# Minibinder variants against a rosid (+)-neomenthol dehydrogenase-like protein

A leucine in the target's last strand anchors this site, pairing through its backbone with a binder strand while also meeting a binder helix. The target is a (+)-neomenthol dehydrogenase-like protein from rosids, possibly a single domain of it, and the binder is a 93-residue minibinder.

Target sequence: MGETAKRYAVVTGANKGIGFEIVKQLASAGIKVVLTARDEKRGLHALQTLKTYGLSDFVAFHQLDVADDASVASLADFVKSQFGKLDILV

Starting binder: QNLVNERLIVFFQLSGKFDEKLTRDYFKLALYMLKEFPFKKGPIVYIEFDKDMSEKDRKKFLKVLNEGVKIIEKKTGFSVRVGDAEAFLKAIQ

Folding the sequences together gives this model.
Amino acid sequence: MGETAKRYAVVTGANKGIGFEIVKQLASAGIKVVLTARDEKRGLHALQTLKTYGLSDFVAFHQLDVADDASVASLADFVKSQFGKLDILV
Amino acid sequence: QNLVNERLIVFFQLSGKFDEKLTRDYFKLALYMLKEFPFKKGPIVYIEFDKDMSEKDRKKFLKVLNEGVKIIEKKTGFSVRVGDAEAFLKAIQ
């Protein structure tokens, strides 16, 4: 229903492993997700894989290096501009 | 679900060896997000340890977690709760 589409998530280290699986589960539940990875190429590859599951409408990519203050600020601005709120951080 | 409407849900999925610097950087990220968005309630932290993470490394993470929680509580005025990761994961399916 439309109310579940109002939940928004950021997932760190999400280009593979448990993080990628969590992105799939959140997107499948109708939650809009920012998939983040330190490596842009690996992150974009992961996003392309999610297209094969039919989830591309619920997932966007943004690069993130948690040790870089500018990268963190850029992610926060992206979330504000695209979603306007944040509910889940992984 | 009522837990996600006006508070931040922070979920740790942990495997392998404990990485202190990465863990502290992640708490810095969580603190930044708590200040950037108008949350009304304190965050809930969920933790899942993968089976490959030793008890020694899990204890190291929990020690740093407790320190990070205290810093967040001091700097934001929020109370931080630690919850059951299995209940959270099942609720989003």

The structures and binding effects described here are computed, so they are plausible estimates and not measurements.

In the starting complex, Ile9 and Phe11 of the binder's first strand form backbone hydrogen bonds with that leucine, target Leu89. The binder's first helix lies against the target helix bearing Val72, Ala76 and Lys80, and its N-terminal loop runs beside target Lys85, Leu86 and Asp87. Each variant is made from the best design so far, called the parent, and is compared with it.

## The first helix and nearby loops

K28M and F39N together leave predicted affinity about where it was. In the binder's first helix, Lys28 gives up a salt bridge to target Asp69, and in the following loop, Phe39 gives up its contact with target Leu86. Neither replacement finds a lasting partner, which suggests that both interactions are dispensable. The starting design remains the parent.

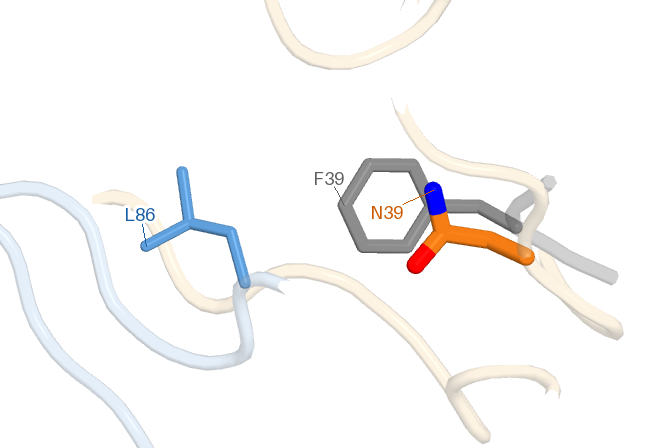
F39N beside target Leu86, with the old side chain in gray, the new one in orange and the target in blue. These views use one predicted model apiece and draw its polar contacts as dashes; the text goes by what most predictions agree on, which may be fewer bonds.

L8F makes no clear difference to predicted binding. Binder Leu8, in the loop just before the first strand, rests against target Leu86, Asp87 and Ile88. The larger ring keeps these contacts and also reaches target Leu89, so there appears to be room here but little reward for filling it.

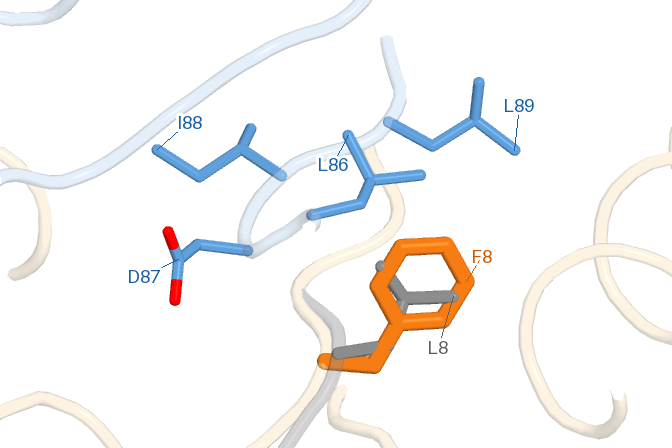
L8F with target Leu86, Asp87, Ile88 and Leu89.

Combining L8M with L29K is predicted to weaken binding greatly. In the parent, Leu29 of the first helix sits against target Val72 and Leu89, whereas the variant cannot be placed reliably on the target at all. Methionine keeps position 8 hydrophobic, so the likelier cause is a charged lysine forced into a nonpolar patch, although neither mutation is tested alone.

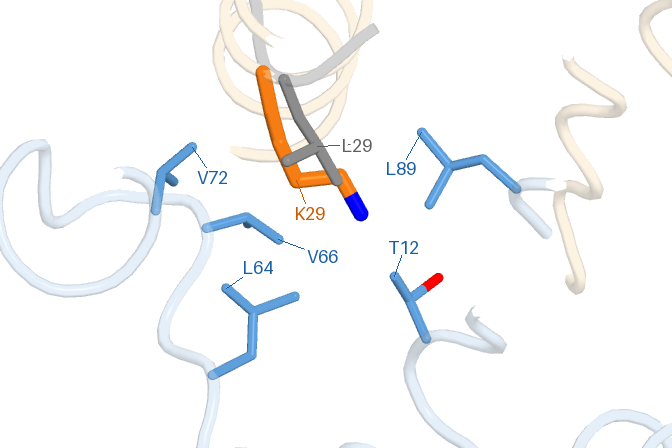
L29K with target Thr12, Leu64, Val66, Val72 and Leu89.

## The first strand and the N-terminus

With Q1D and Q13G, predicted affinity holds level. Binder position 1 has no stable contact as either residue. Glycine at position 13 removes the strand's contacts with target Ile18 and Ile22, while binder Leu8 picks up target Leu89. The glutamine side chain seems to contribute little against these two nonpolar residues.

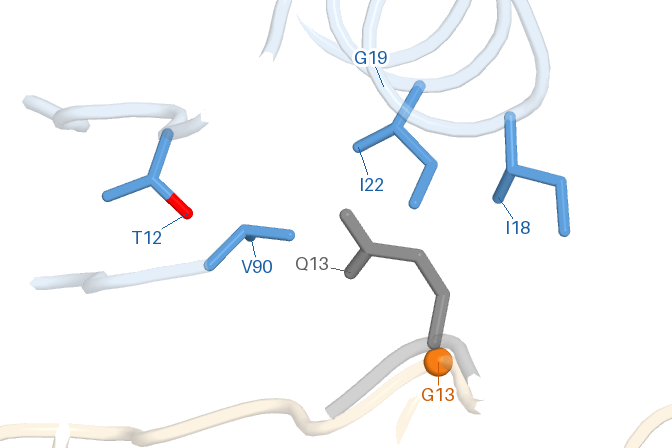
Q13G near target Ile18, Gly19 and Ile22.

I9F is predicted to bind about as well as the parent. Both residues form backbone hydrogen bonds with target Asp87 and Leu89 and lean on target Ile88, though binder Phe11 loses touch with target Ile22 in the variant. Strand pairing is a main-chain interaction, which may explain why a bulkier side chain is accepted.

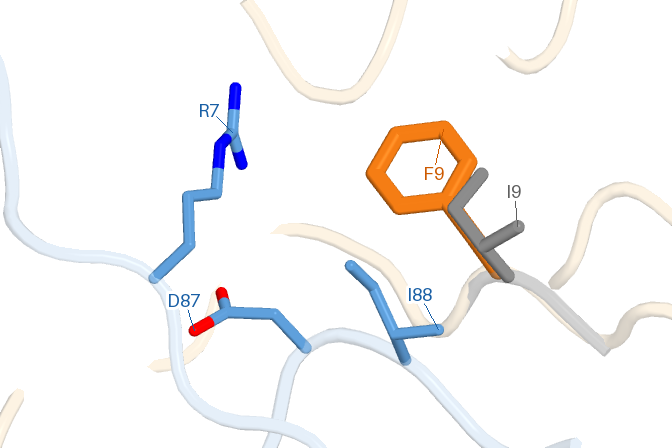
I9F with target Arg7, Asp87 and Ile88.

V4L has no appreciable effect on predicted affinity. Valine in this binder loop only grazes target Arg7 and Asp87, and leucine makes an equally faint contact with target Thr4. Neither appears to bury enough surface to matter.

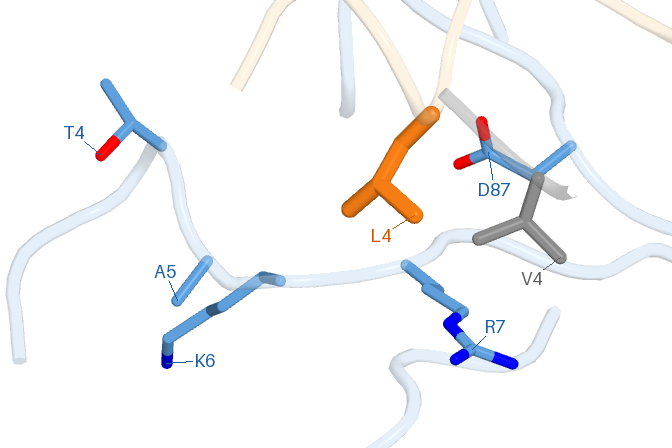
V4L, with the old binder laid onto the new pose, near target Thr4, Arg7 and Asp87.

## Side chains facing the target's helices

Predicted binding is essentially unchanged by Y32V. Tyr32, on the binder's first helix, spans target Val72, Ala73 and Ala76, while the short valine reaches only Val72. Binder Glu36 now contacts target Ala76, perhaps covering some of the surface that the ring leaves open.

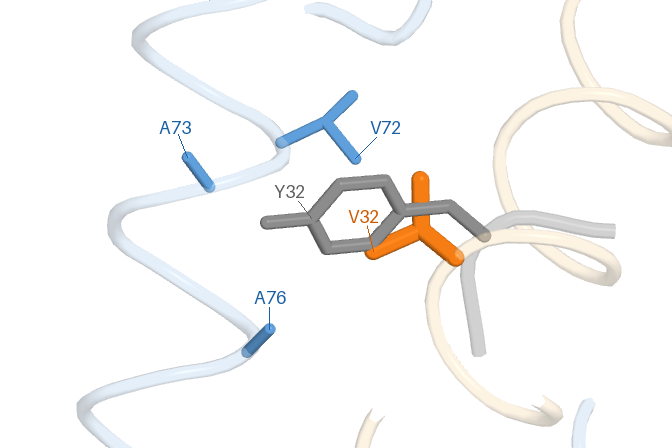
Y32V opposite target Val72, Ala73 and Ala76.

Q13S is also neutral for predicted affinity. The small serine merely brushes target Ile18 and Ile22, where glutamine lay against both, and binder Ile92 gains a contact with target Ile31. As with glycine, shortening this strand residue carries no evident cost. The parent is still the starting design.

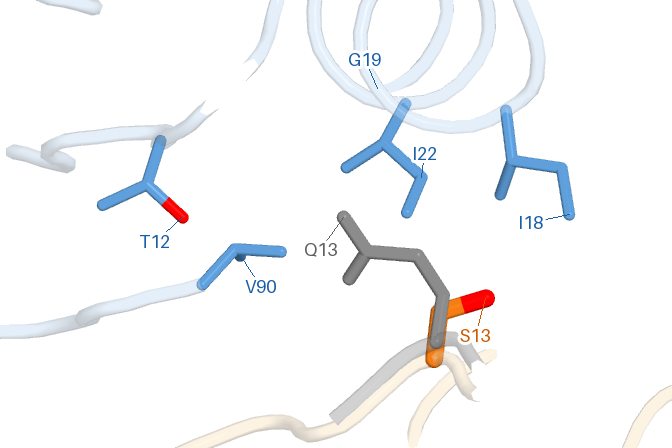
Q13S near target Ile18, Gly19 and Ile22.

## Along the target's last strand

Y26K is predicted to strengthen binding by a large margin. Tyr26, in the binder's first helix, presses against target Thr12, Leu89 and Val90 and hydrogen-bonds to the Leu89 backbone. Lysine makes only light contact with Thr12 and Val90, so the contacts alone do not explain the gain. One possibility is that the rigid ring crowds the end of the target strand and a flexible chain fits more easily. Y26K is carried forward in the new parent.

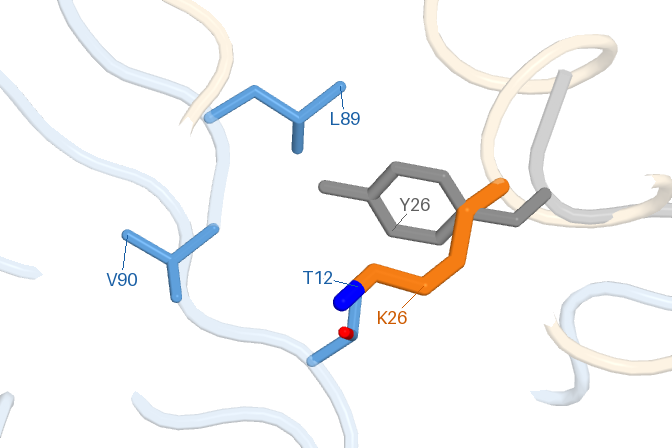
Y26K with target Thr12, Leu89 and Val90.

On this parent, R7Q leaves predicted affinity much the same. Arginine and glutamine at this binder loop position both just skim target Asp87. Despite the opposite charges, the arginine forms no steady salt bridge, so there is probably little to lose.

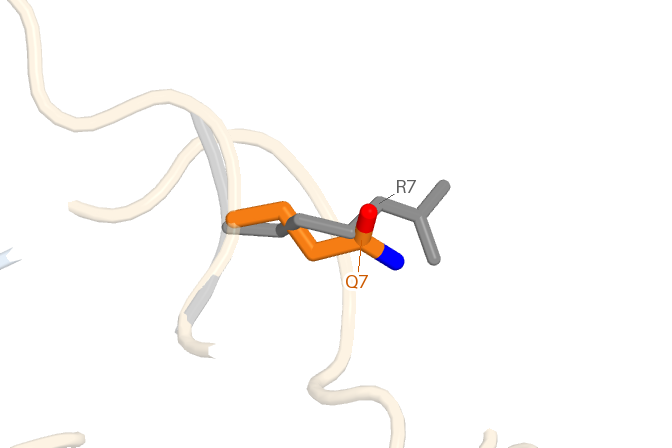
R7Q, with no target residue close enough to be drawn.

With N5S, predicted affinity rises. Asn5, in the binder's N-terminal loop, lies against target Lys85 and hydrogen-bonds to the backbone of target Leu86. Serine drops the Lys85 contact, keeps the backbone bond and adds a hydrogen bond to target Asp87, while binder Phe37 gains contact with target Gly84. The short hydroxyl side chain plausibly fits the polar groups of this target loop better. N5S joins Y26K in the parent.

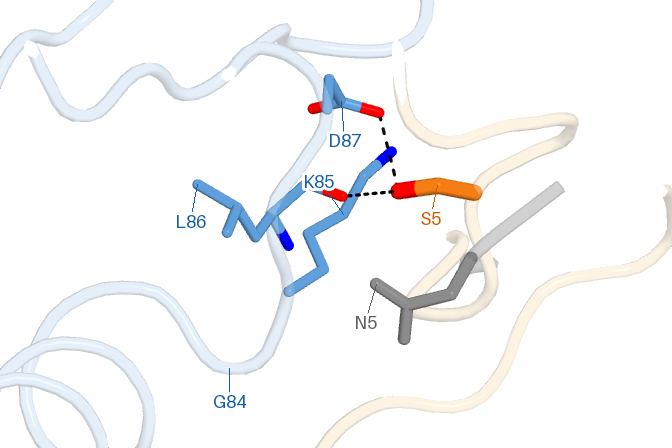
N5S beside target Gly84, Lys85, Leu86 and Asp87.

## The helix flank and the strand pairing

Y32L neither raises nor lowers predicted affinity to any clear degree. Like valine, leucine keeps target Val72 and lets go of Ala73 and Ala76. A close approach between the like charges of binder Glu36 and target Asp77 also disappears, which might offset the lost packing. The parent keeps Tyr32.

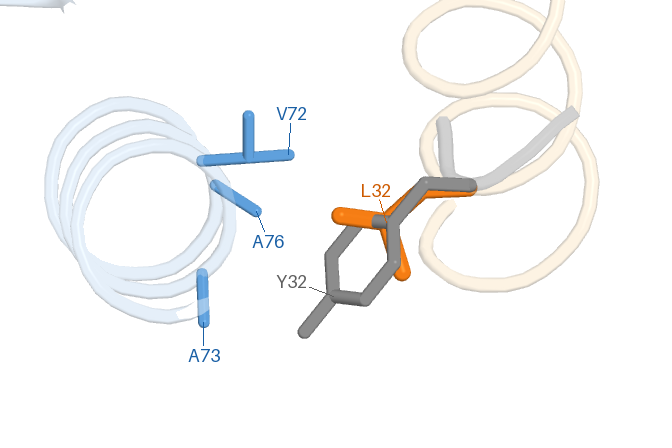
Y32L opposite target Val72, Ala73 and Ala76.

I9V gives about the same predicted binding as the parent. Valine preserves the backbone bonds to target Asp87 and Leu89, as well as the contact with target Ile88. Both residues are β-branched and well suited to a strand, so the missing carbon appears unimportant.

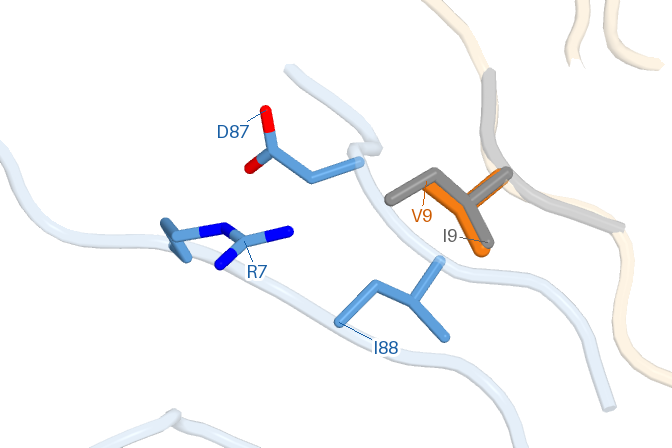
I9V with target Arg7, Asp87 and Ile88.

The pair I9R and L89R is predicted to strengthen binding. Binder Arg9 retains the backbone pairing with target Asp87 and Leu89 but no longer rests on target Ile88. The binder's own position 89, in its third helix, has no lasting target contact before or after, yet nearby Ile92 gains a backbone hydrogen bond to target Arg7. The added positive charge may complement target Asp87, although no salt bridge is seen, or the third helix may settle differently. Neither mutation can be credited alone, and both enter the parent.

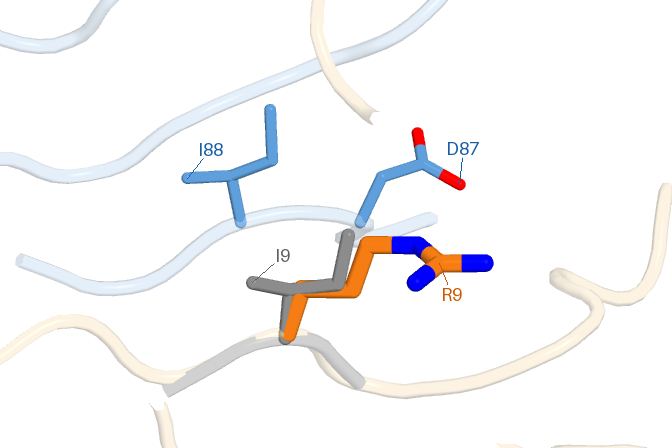
I9R beside target Asp87 and Ile88.

Predicted affinity stays level with F11L. Leucine in this binder strand position maintains the backbone pairing with target Leu89 and the contact with target Val90, but falls short of Ile22. The ring's extra reach toward that target helix seems optional.

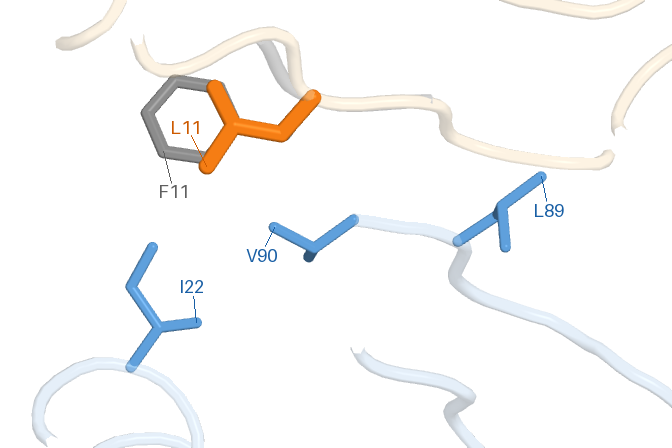
F11L with target Ile22, Leu89 and Val90.

## The N-terminal loop and the face of the first helix

R7S combined with Y32L produces no real shift in predicted binding. Binder Arg7 has glancing contacts with target Leu86 and Asp87, and serine retains only the latter. Binder Leu32 again touches just Val72 on the target helix. This agrees with the tolerance already seen at each position.

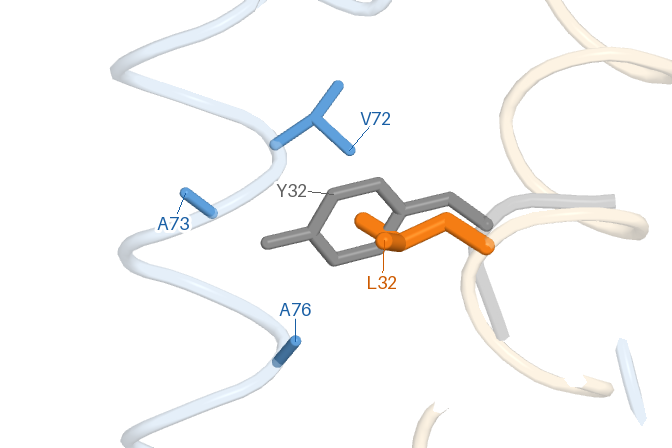
Y32L with target Val72, Ala73 and Ala76.

When S5D and L29Y are made together, predicted affinity falls. Aspartate loses the hydrogen bonds that binder Ser5 makes to target Leu86 and Asp87, and brings a negative charge near the latter. Tyrosine at binder position 29 keeps target Val72 and Leu89 and extends to Thr12, Leu64, Val66 and Leu75.

The surroundings shift as well. Binder Leu8 and Met33 gain target Leu89, and binder Phe39 gains target Leu86, but binder Lys26 loses a hydrogen bond that it makes to target Thr12 in the parent, and binder Phe37 loses target Gly84. The lost hydrogen bonds or crowding by the ring may outweigh the wider packing, though the two mutations cannot be separated. Neither is kept.

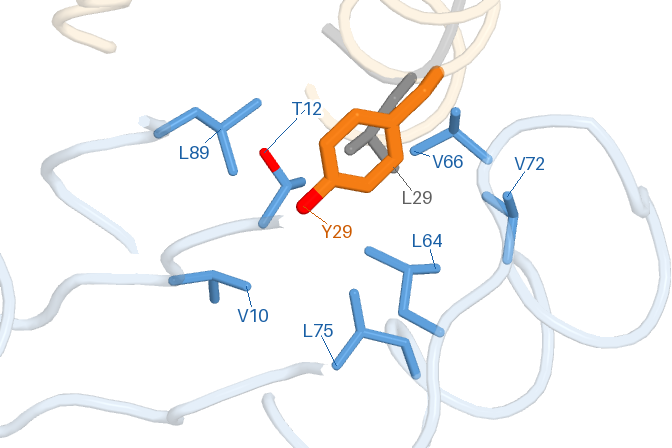
L29Y among target Thr12, Leu64, Val66, Val72, Leu75 and Leu89.

L3Y leaves predicted binding practically unaltered. Either side chain at this binder loop position lies at the fringe of target Gly84 and Lys85, apparently too far out for an aromatic ring to add useful contact.

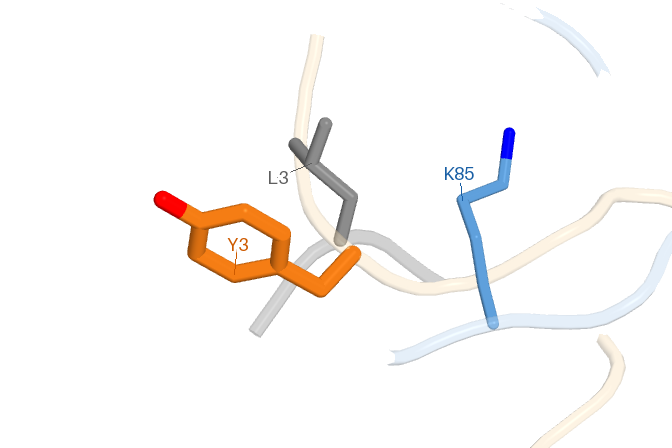
L3Y near target Lys85.

L8I with L29M roughly matches the parent in predicted affinity. In the binder loop, Ile8 holds target Leu86 but loses Ile88. In the helix, Met29 keeps target Val72 and Leu89 and adds Thr12 and Val66. A flexible nonpolar chain seems acceptable in this patch, but the pair brings no net gain and is not carried forward.

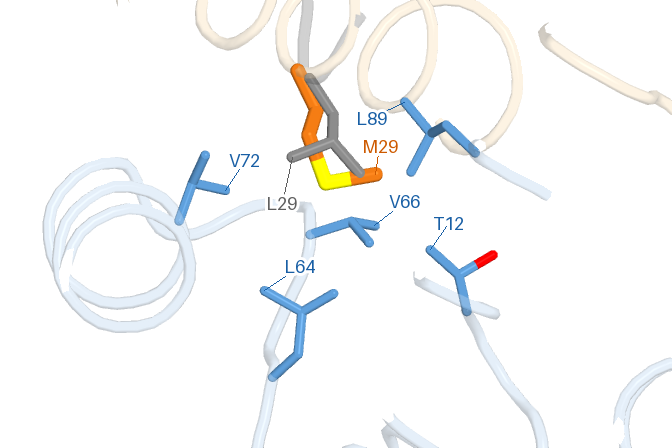
L29M with target Thr12, Leu64, Val66, Val72 and Leu89.

## The whole interface

The best design overall carries N5S, I9R, Y26K and L89R, and is predicted to bind far more strongly than the starting design.

Final binder: QNLVSERLRVFFQLSGKFDEKLTRDKFKLALYMLKEFPFKKGPIVYIEFDKDMSEKDRKKFLKVLNEGVKIIEKKTGFSVRVGDAEAFRKAIQ

Its interface is modelled with confidence. Alongside the paired strand and first helix, the binder's C-terminal end also engages. Binder Phe88 meets target Ile88, binder Ile92 meets target Leu26, and binder Ala91, Ile92 and Gln93 make backbone hydrogen bonds to target Arg7.

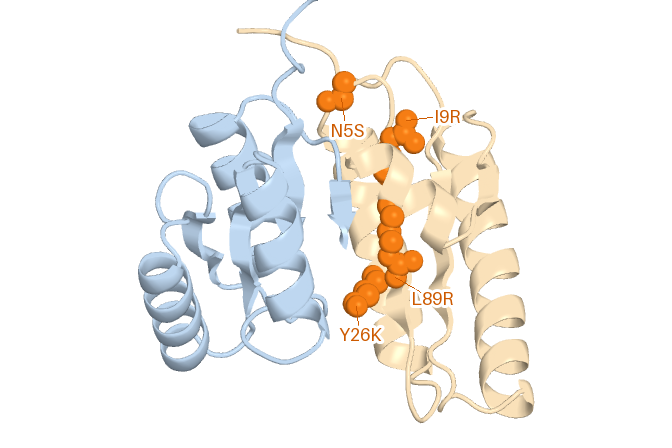
The final complex, with the target in pale blue, the binder in pale orange and the side chains that differ from the start as orange spheres.

The predictions favor a binder that pairs its backbone at positions 9 and 11 with target Asp87 and Leu89 and covers the adjoining nonpolar surface with Leu29, Met33 and Phe37. The last two are never varied, so their role is inferred from contacts alone. Position 29 appears to suit leucine or methionine. Binder positions 3, 4, 7, 8, 11, 13 and 32 each accept substitution with little predicted effect.

The clearest preferences are for lysine over tyrosine at binder position 26, near target Thr12, and for serine at position 5, where it can hydrogen-bond to target Leu86 and Asp87. Arginines at binder positions 9 and 89 are favored as a pair. The predictions argue against a charge or a bulky polar ring at position 29 and an acid at position 5, although each warning comes from a double mutation. They also give no reason to enlarge a side chain simply to touch more of the target.